Substitutions in a minibinder against a bacterial nucleotidyltransferase domain-containing protein

The target is a nucleotidyltransferase domain-containing protein from bacteria.

Target sequence: MTIKRLVLEKGKLVFEKFGIRKVILFGSVADNLCHERSDLDILVMPLSNDKYWEFRHELEEALDVPIDLYTKNDDPVIVKKILSRGETLYEI

Starting binder sequence: QPPSRQYTRQEQLEEIRWLRDNMPPHVVAPILDVPVDGLSYLEAYEILRRARERVRAWRRARRAQ

In silico complex, binder last:
């Protein structure tokens, strides 16, 4: 199962519950795997800070993989890099 | 080796509180029933790592039923 299919098939209800409109995959999932366990690096929007941990834990349960979760509230330099280089997996 | 995303002290405390409030006590209390004011950053990081592992194991055990 591809990572895009995993996220869409198992994550969609969580995205809908939390009002997520866009999910971006990024990071060196393939390039860094040889040396370390890699988490699934995603940026989602919109997500308010007060819903952050609830969303992360619900999504991790749904996908059964560790998530490194970013939002637009993170360092603007990092956010811009993710938006310019990442792959959009989900957008409504 | 790139590290996992790092959180601030405030974000660590927020996750500890969320886990205490939302996970069954038998899953998280053995790890999280500690006074947090005296924890170093690395100690808080480690207890959160252990608590997340217990939560994952508990979720998997529920699915296996």

All structures and all gains or losses in binding are computed predictions, unconfirmed by measurement.

The first design gives the binder leucine in place of Pro2, phenylalanine in place of Trp18 and lysine in place of Arg52. It comes out behind the starting design in the prediction, so the start remains the running best. Leu2, in the N-terminal loop, gains packing against target Phe26 and Lys81. Phe18, in helix 1, covers target Trp53, Glu54 and His57 as tryptophan does, and Lys52, in helix 3, still holds a positive charge near target Arg56. Binder Glu15 trades its hydrogen bond to target His57 for a salt bridge with target Arg56. The smaller ring may fill its site less well, but no substitution is isolated.

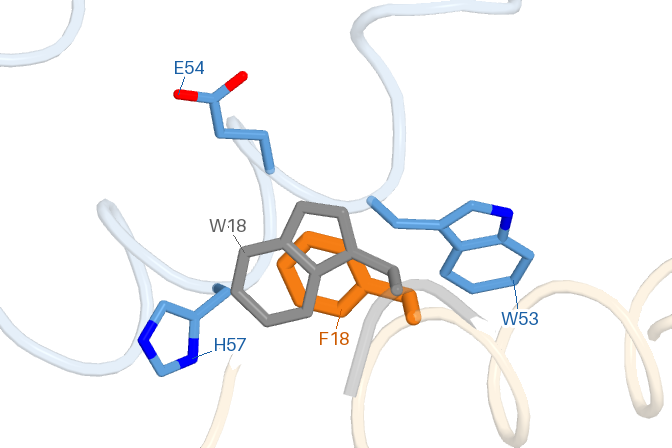
Phenylalanine in place of binder Trp18 beside target Trp53, Glu54 and His57, with the old side chain gray, the new one orange and target residues blue. In every panel, a dashed line is a polar contact in that particular model; the text goes by what most predictions agree on, which may be fewer bonds.

With alanine in place of Leu19 in helix 1, the binder comes out far behind in the prediction. Leucine only grazes target His57, yet the variant cannot be placed reliably on the target. So slight a contact does not explain the loss, and the leucine may instead support the binder's own fold.

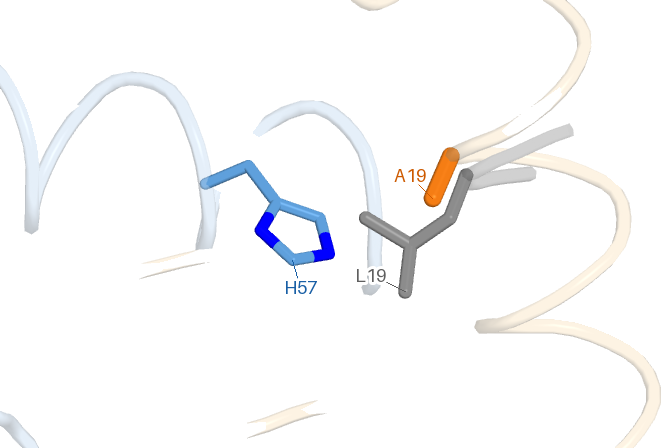
Alanine in place of binder Leu19, near target His57.

Arginine in place of Tyr7, in the binder's N-terminal loop, also comes out far behind in the prediction. The tyrosine lies against target Tyr52 and Trp53 and hydrogen-bonds to target Tyr52 and Arg56, whereas the variant has no dependable binding arrangement. A neutral ring probably suits this aromatic patch better than a positive charge beside the target's arginine.

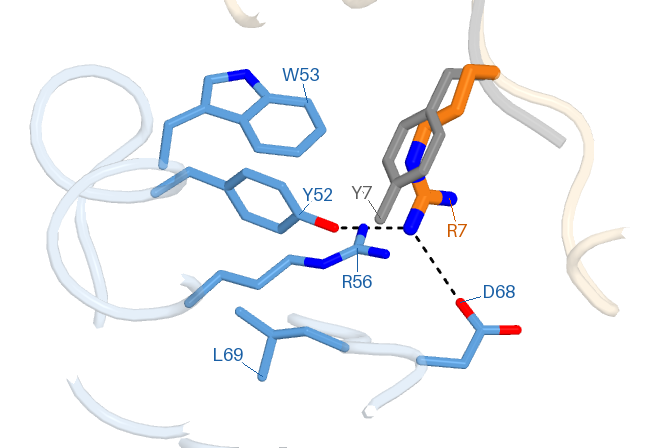
Arginine in place of binder Tyr7, with target Tyr52, Trp53, Arg56, Asp68 and Leu69.

The next design has lysine in place of Arg5 in the same loop and glutamine in place of Glu11 in helix 1. It comes out ahead in the prediction and becomes the running best. Lys5 keeps the arginine's contacts with the target: hydrogen bonds to Tyr52 and the Leu69 backbone, packing against Asp68 and Tyr70, and a salt bridge with Asp74. It adds a backbone hydrogen bond to target Asp68, while Gln11, like the glutamate, only brushes target Trp53. The added bond is a plausible cause, although either substitution could be responsible.

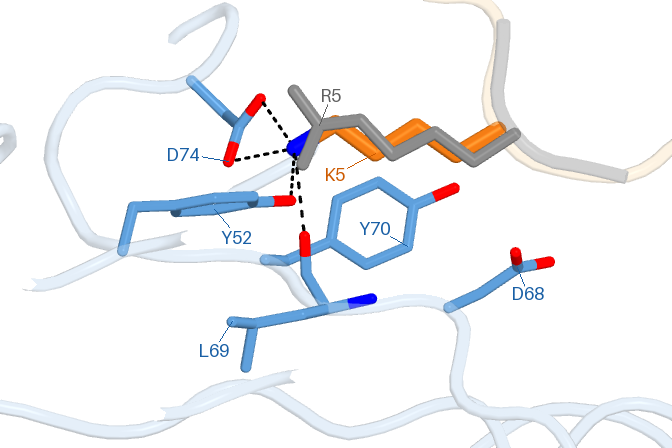
Lysine in place of binder Arg5, among target Tyr52, Asp68, Leu69, Tyr70 and Asp74.

Lysine in place of Glu14 in helix 1, together with threonine in place of the binder's Arg56 in helix 3, comes out far behind the running best in the prediction. Binder position 14 has only marginal contact with target Trp53 before and after. Threonine loses the arginine's packing against target Pro66, perhaps because it is too short, and binder Lys5 stops packing against target Asp68. These losses cannot be separated from the charge reversal at position 14.

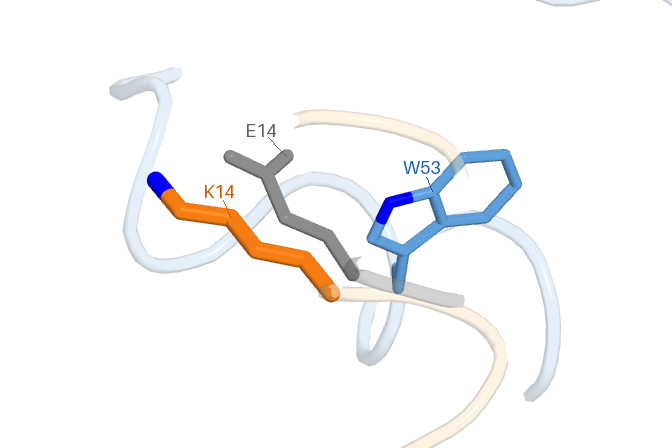
Lysine in place of binder Glu14, near target Trp53.

A design with tyrosine in place of Arg52 in helix 3 comes out far behind in the prediction. The substitution removes a positive charge near target Arg56 and lays a ring against that residue and target His57. Binder Glu15 again exchanges its hydrogen bond to target His57 for a salt bridge with target Arg56. Less repulsion and more packing would ordinarily help, so the contacts leave this result unexplained.

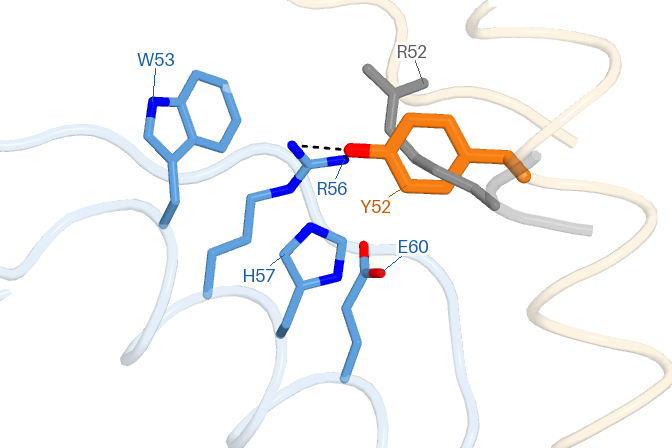
Tyrosine in place of binder Arg52, with target Trp53, Arg56, His57 and Glu60.

When helix 1 carries methionine in place of both Glu15 and Leu19, the design comes out far behind in the prediction. Met15 rests against target Trp53 and Arg56 but lacks the glutamate's hydrogen bond to target His57. That histidine also loses its contact with binder position 19 and the bond from binder Arg59 to its backbone, although binder Met23 now reaches it. The new nonpolar contacts may be a poor exchange for the polar ones, or the helix may miss its leucine.

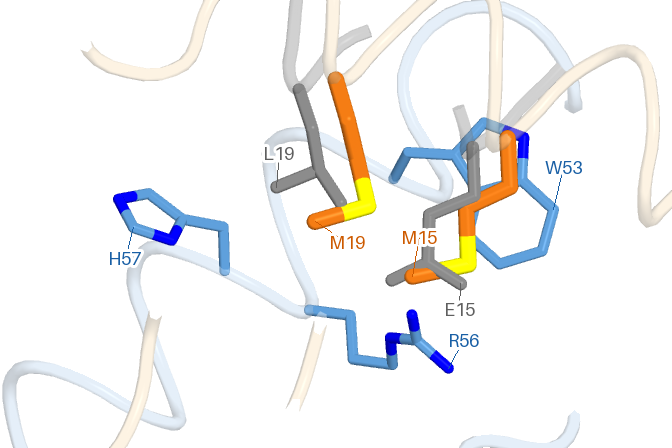
Methionine in place of binder Glu15 and Leu19, with target Trp53, Arg56 and His57.

Isoleucine in place of Arg63, near the end of helix 3, comes out far behind in the prediction. In the running best, the arginine hydrogen-bonds to the backbone of target Glu61 and forms a salt bridge with target Asp64. A branched hydrocarbon side chain can do neither, which may be why the variant finds no convincing position on the target.

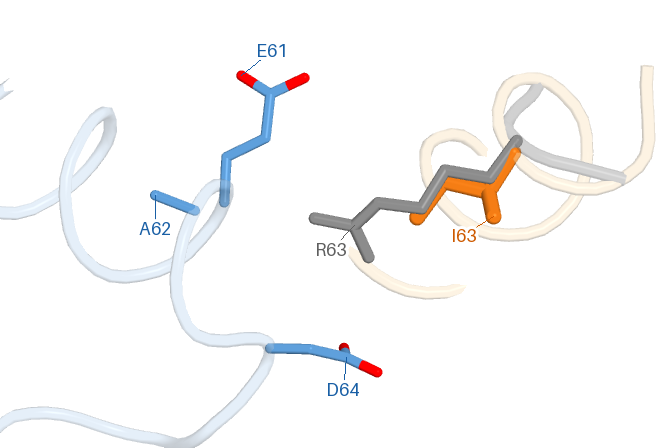
Isoleucine in place of binder Arg63, laid onto the earlier design's pose beside target Glu61, Ala62 and Asp64.

With lysine in place of the neighboring Arg62, the binder comes out ahead in the prediction, and the substitution is carried forward. Both side chains form a salt bridge with target Glu61, so the charge pairing is preserved. The contacts do not show why lysine is preferred.

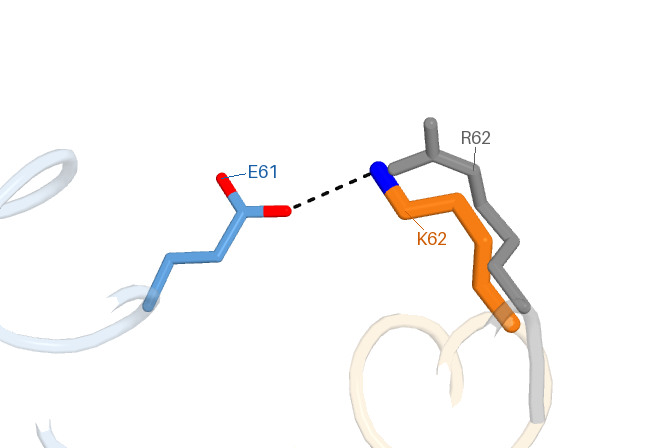
Lysine in place of binder Arg62, beside target Glu61.

Glutamine in place of Lys5 in the N-terminal loop comes out far behind the new running best in the prediction. The lysine joins target Tyr52, the Asp68 to Tyr70 strand and Asp74, while the variant yields no trustworthy complex. Glutamine can donate hydrogen bonds but cannot form the salt bridge with target Asp74. Since arginine and lysine both occupy this site, positive charge appears to matter here.

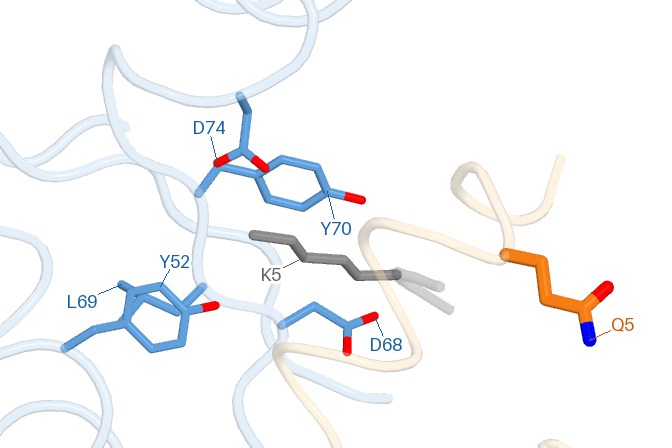
Glutamine in place of binder Lys5, laid onto the earlier design's pose among target Tyr52, Asp68, Leu69, Tyr70 and Asp74.

The next design puts leucine in place of Arg59 and phenylalanine in place of Arg60, both in helix 3. In the prediction it comes out far behind. Leu59 still touches target Glu61 but gives up the arginine's hydrogen bonds and packing with target His57. Phe60 makes no lasting contact where arginine pairs with target Asp64, and binder Tyr7, Glu15 and Leu19 also lose contacts. Hydrophobic side chains seem ill suited to this acidic stretch, though the share of each is unknown.

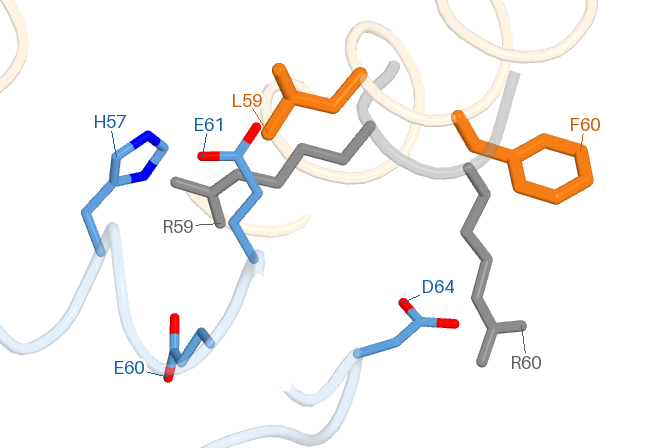
Leucine in place of binder Arg59 and phenylalanine in place of binder Arg60, with target His57, Glu60, Glu61 and Asp64.

Histidine in place of Arg63 in helix 3 comes out behind in the prediction. It hydrogen-bonds to target Glu61 but loses the arginine's packing and salt bridge with target Asp64. Binder Arg56 now pairs with that aspartate, at the price of approaching target Arg37, and binder Arg59 pairs with target Glu61. This partial compensation may explain why the loss is smaller than with isoleucine.

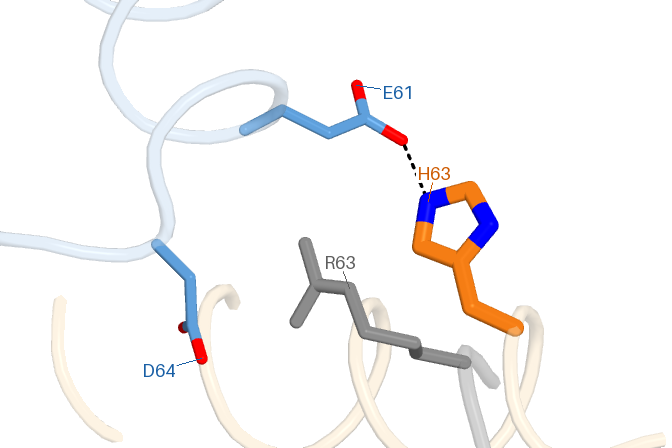
Histidine in place of binder Arg63, beside target Glu61 and Asp64.

A binder with leucine in place of Lys5, glutamine in place of Arg56 and tyrosine in place of Arg60 comes out far behind in the prediction. It has no reliable placement on the target. In the running best, binder Lys5 and Arg60 form salt bridges with target Asp74 and Asp64 respectively, while binder Arg56 only skims target Asp64 and Pro66. Removing positive charge from both the loop and helix 3 is a likely cause, but no single substitution can be blamed.

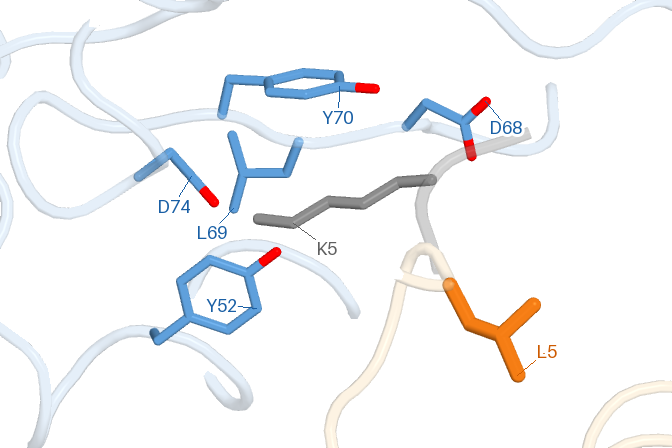
Leucine in place of binder Lys5, laid onto the earlier design's pose among target Tyr52, Asp68, Leu69, Tyr70 and Asp74.

With alanine in place of Lys62 in helix 3, the design comes out behind in the prediction. The salt bridge with target Glu61 disappears, as do the pairing of binder Arg52 with target Glu60, a hydrogen bond from binder Arg59 to target His57, and the packing of binder Tyr7 against target Arg56. Taken with the arginine and lysine variants, this suggests that a long, positive side chain is useful here.

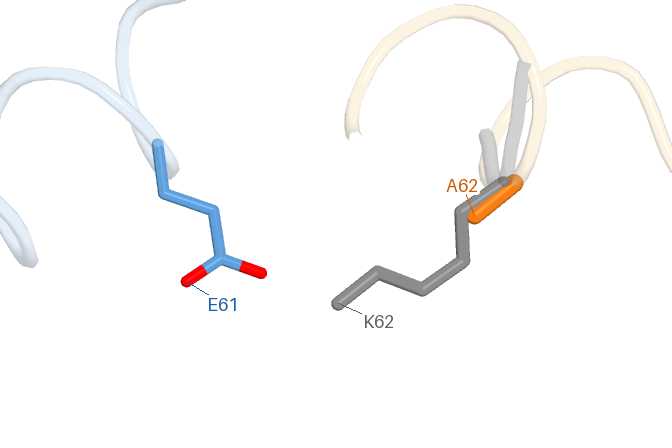
Alanine in place of binder Lys62, beside target Glu61.

Another design combines aspartate in place of Glu15 in helix 1, glutamate in place of Leu32 in helix 2 and aspartate in place of Pro35 in a loop. It comes out ahead in the prediction, and all three substitutions enter the running best. Asp15 stays against target Trp53 and replaces the hydrogen bond to target His57 with a salt bridge to target Arg56. Binder Gln11 and Glu14 settle against target Trp53, and binder Met23 takes over from Leu19 at target His57. Binder Ser4 loses its hydrogen bond to target Asp39, and binder Tyr7 its packing against target Arg56.

The shorter acid may let helix 1 sit closer. The salt bridge alone is an unlikely explanation, because Glu15 forms it in several designs that fall behind. Binder positions 32 and 35 have no persistent target contact before or after, but they could contribute through overall charge or the fold.

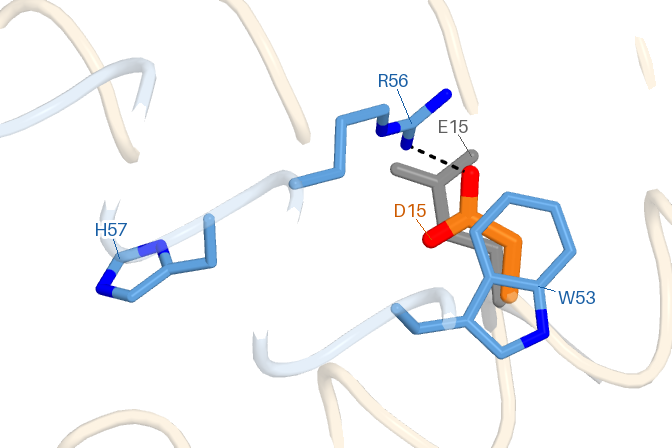
Aspartate in place of binder Glu15, with target Trp53, Arg56 and His57.

Asparagine in place of Arg63 in helix 3 comes out far behind this running best in the prediction. It scarcely reaches target Glu61 and Asp64, where arginine makes a hydrogen bond to the backbone and a salt bridge respectively. As with isoleucine and histidine, the side chain appears to lack the necessary length and charge.

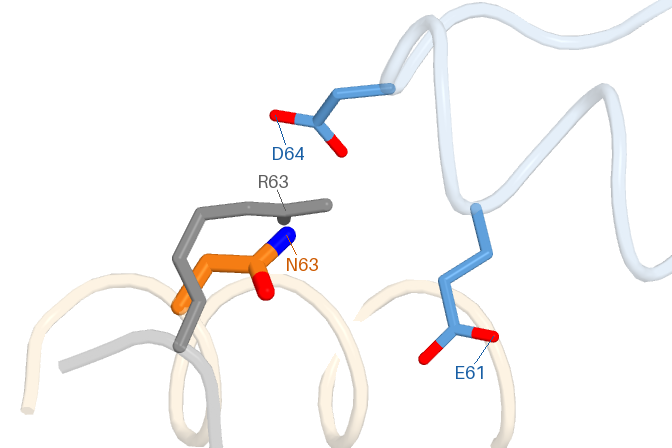
Asparagine in place of binder Arg63, beside target Glu61 and Asp64.

With valine in place of Met23, in the loop after helix 1, the binder comes out far behind in the prediction. Methionine lies against target His57, and the shorter, branched valine does not hold that contact. Binder Arg59 loses its packing against target Glu60, and binder Lys62 and Arg63 lose their bonds to target Glu61, although binder Ser4 and Arg52 gain contacts. The pattern suggests a shift that loosens the hold of helix 3.

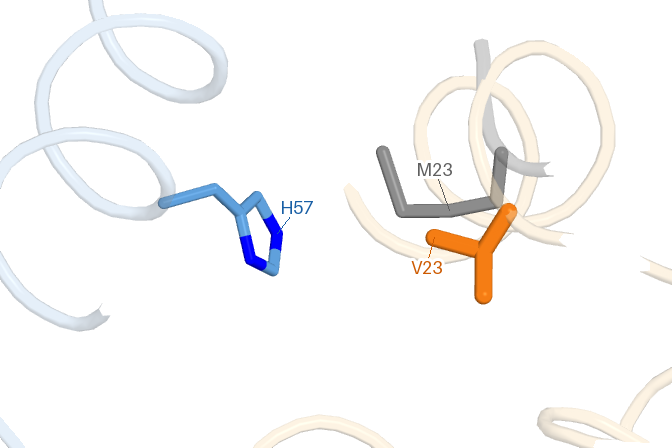
Valine in place of binder Met23, near target His57.

The best design overall carries Lys5, Gln11, Asp15, Glu32, Asp35 and Lys62. It comes out far ahead of the starting design in the prediction, and its interface is modelled with confidence.

Final binder sequence: QPPSKQYTRQQQLEDIRWLRDNMPPHVVAPIEDVDVDGLSYLEAYEILRRARERVRAWRRAKRAQ

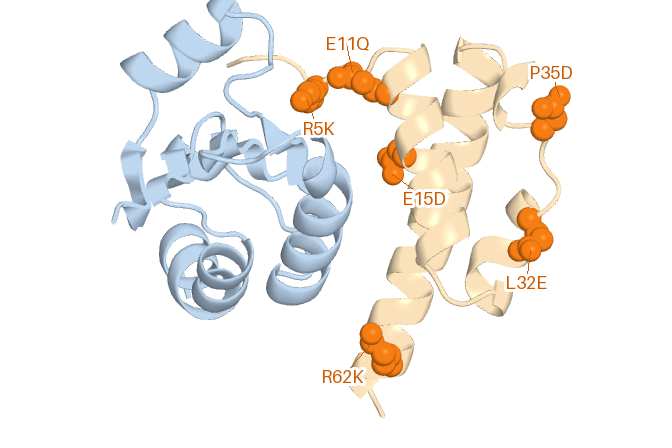
The whole final complex, with the target pale blue, the binder pale orange and the side chains that differ from the start shown as orange spheres.

The predictions favor a binder that engages three neighboring parts of this target. In the N-terminal loop, they favor a positive side chain at position 5, lysine in the best design, to meet target Tyr52, the Asp68 to Tyr70 strand and Asp74, with tyrosine at position 7 against target Tyr52 and Trp53. Around target Trp53, Arg56 and His57, they favor an acid at binder position 15 and bulky nonpolar side chains: Trp18, Leu19 and Met23. The evidence for positions 15 and 18 comes only from combined substitutions. Along the target's acidic Glu60, Glu61 and Asp64, they favor long, positive side chains on helix 3, namely Arg52, Arg59, Arg60, Lys62 and Arg63.

The predictions disfavor removing the charge at binder positions 5, 62 or 63, placing hydrophobic residues opposite the acidic stretch, exchanging Tyr7 for arginine, and shortening Leu19 or Met23. They also caution against judging a residue by its contacts alone, since binder Leu19 hardly meets the target and binder Arg52 sits near a like charge, yet replacing either alone brings a large loss in predicted binding.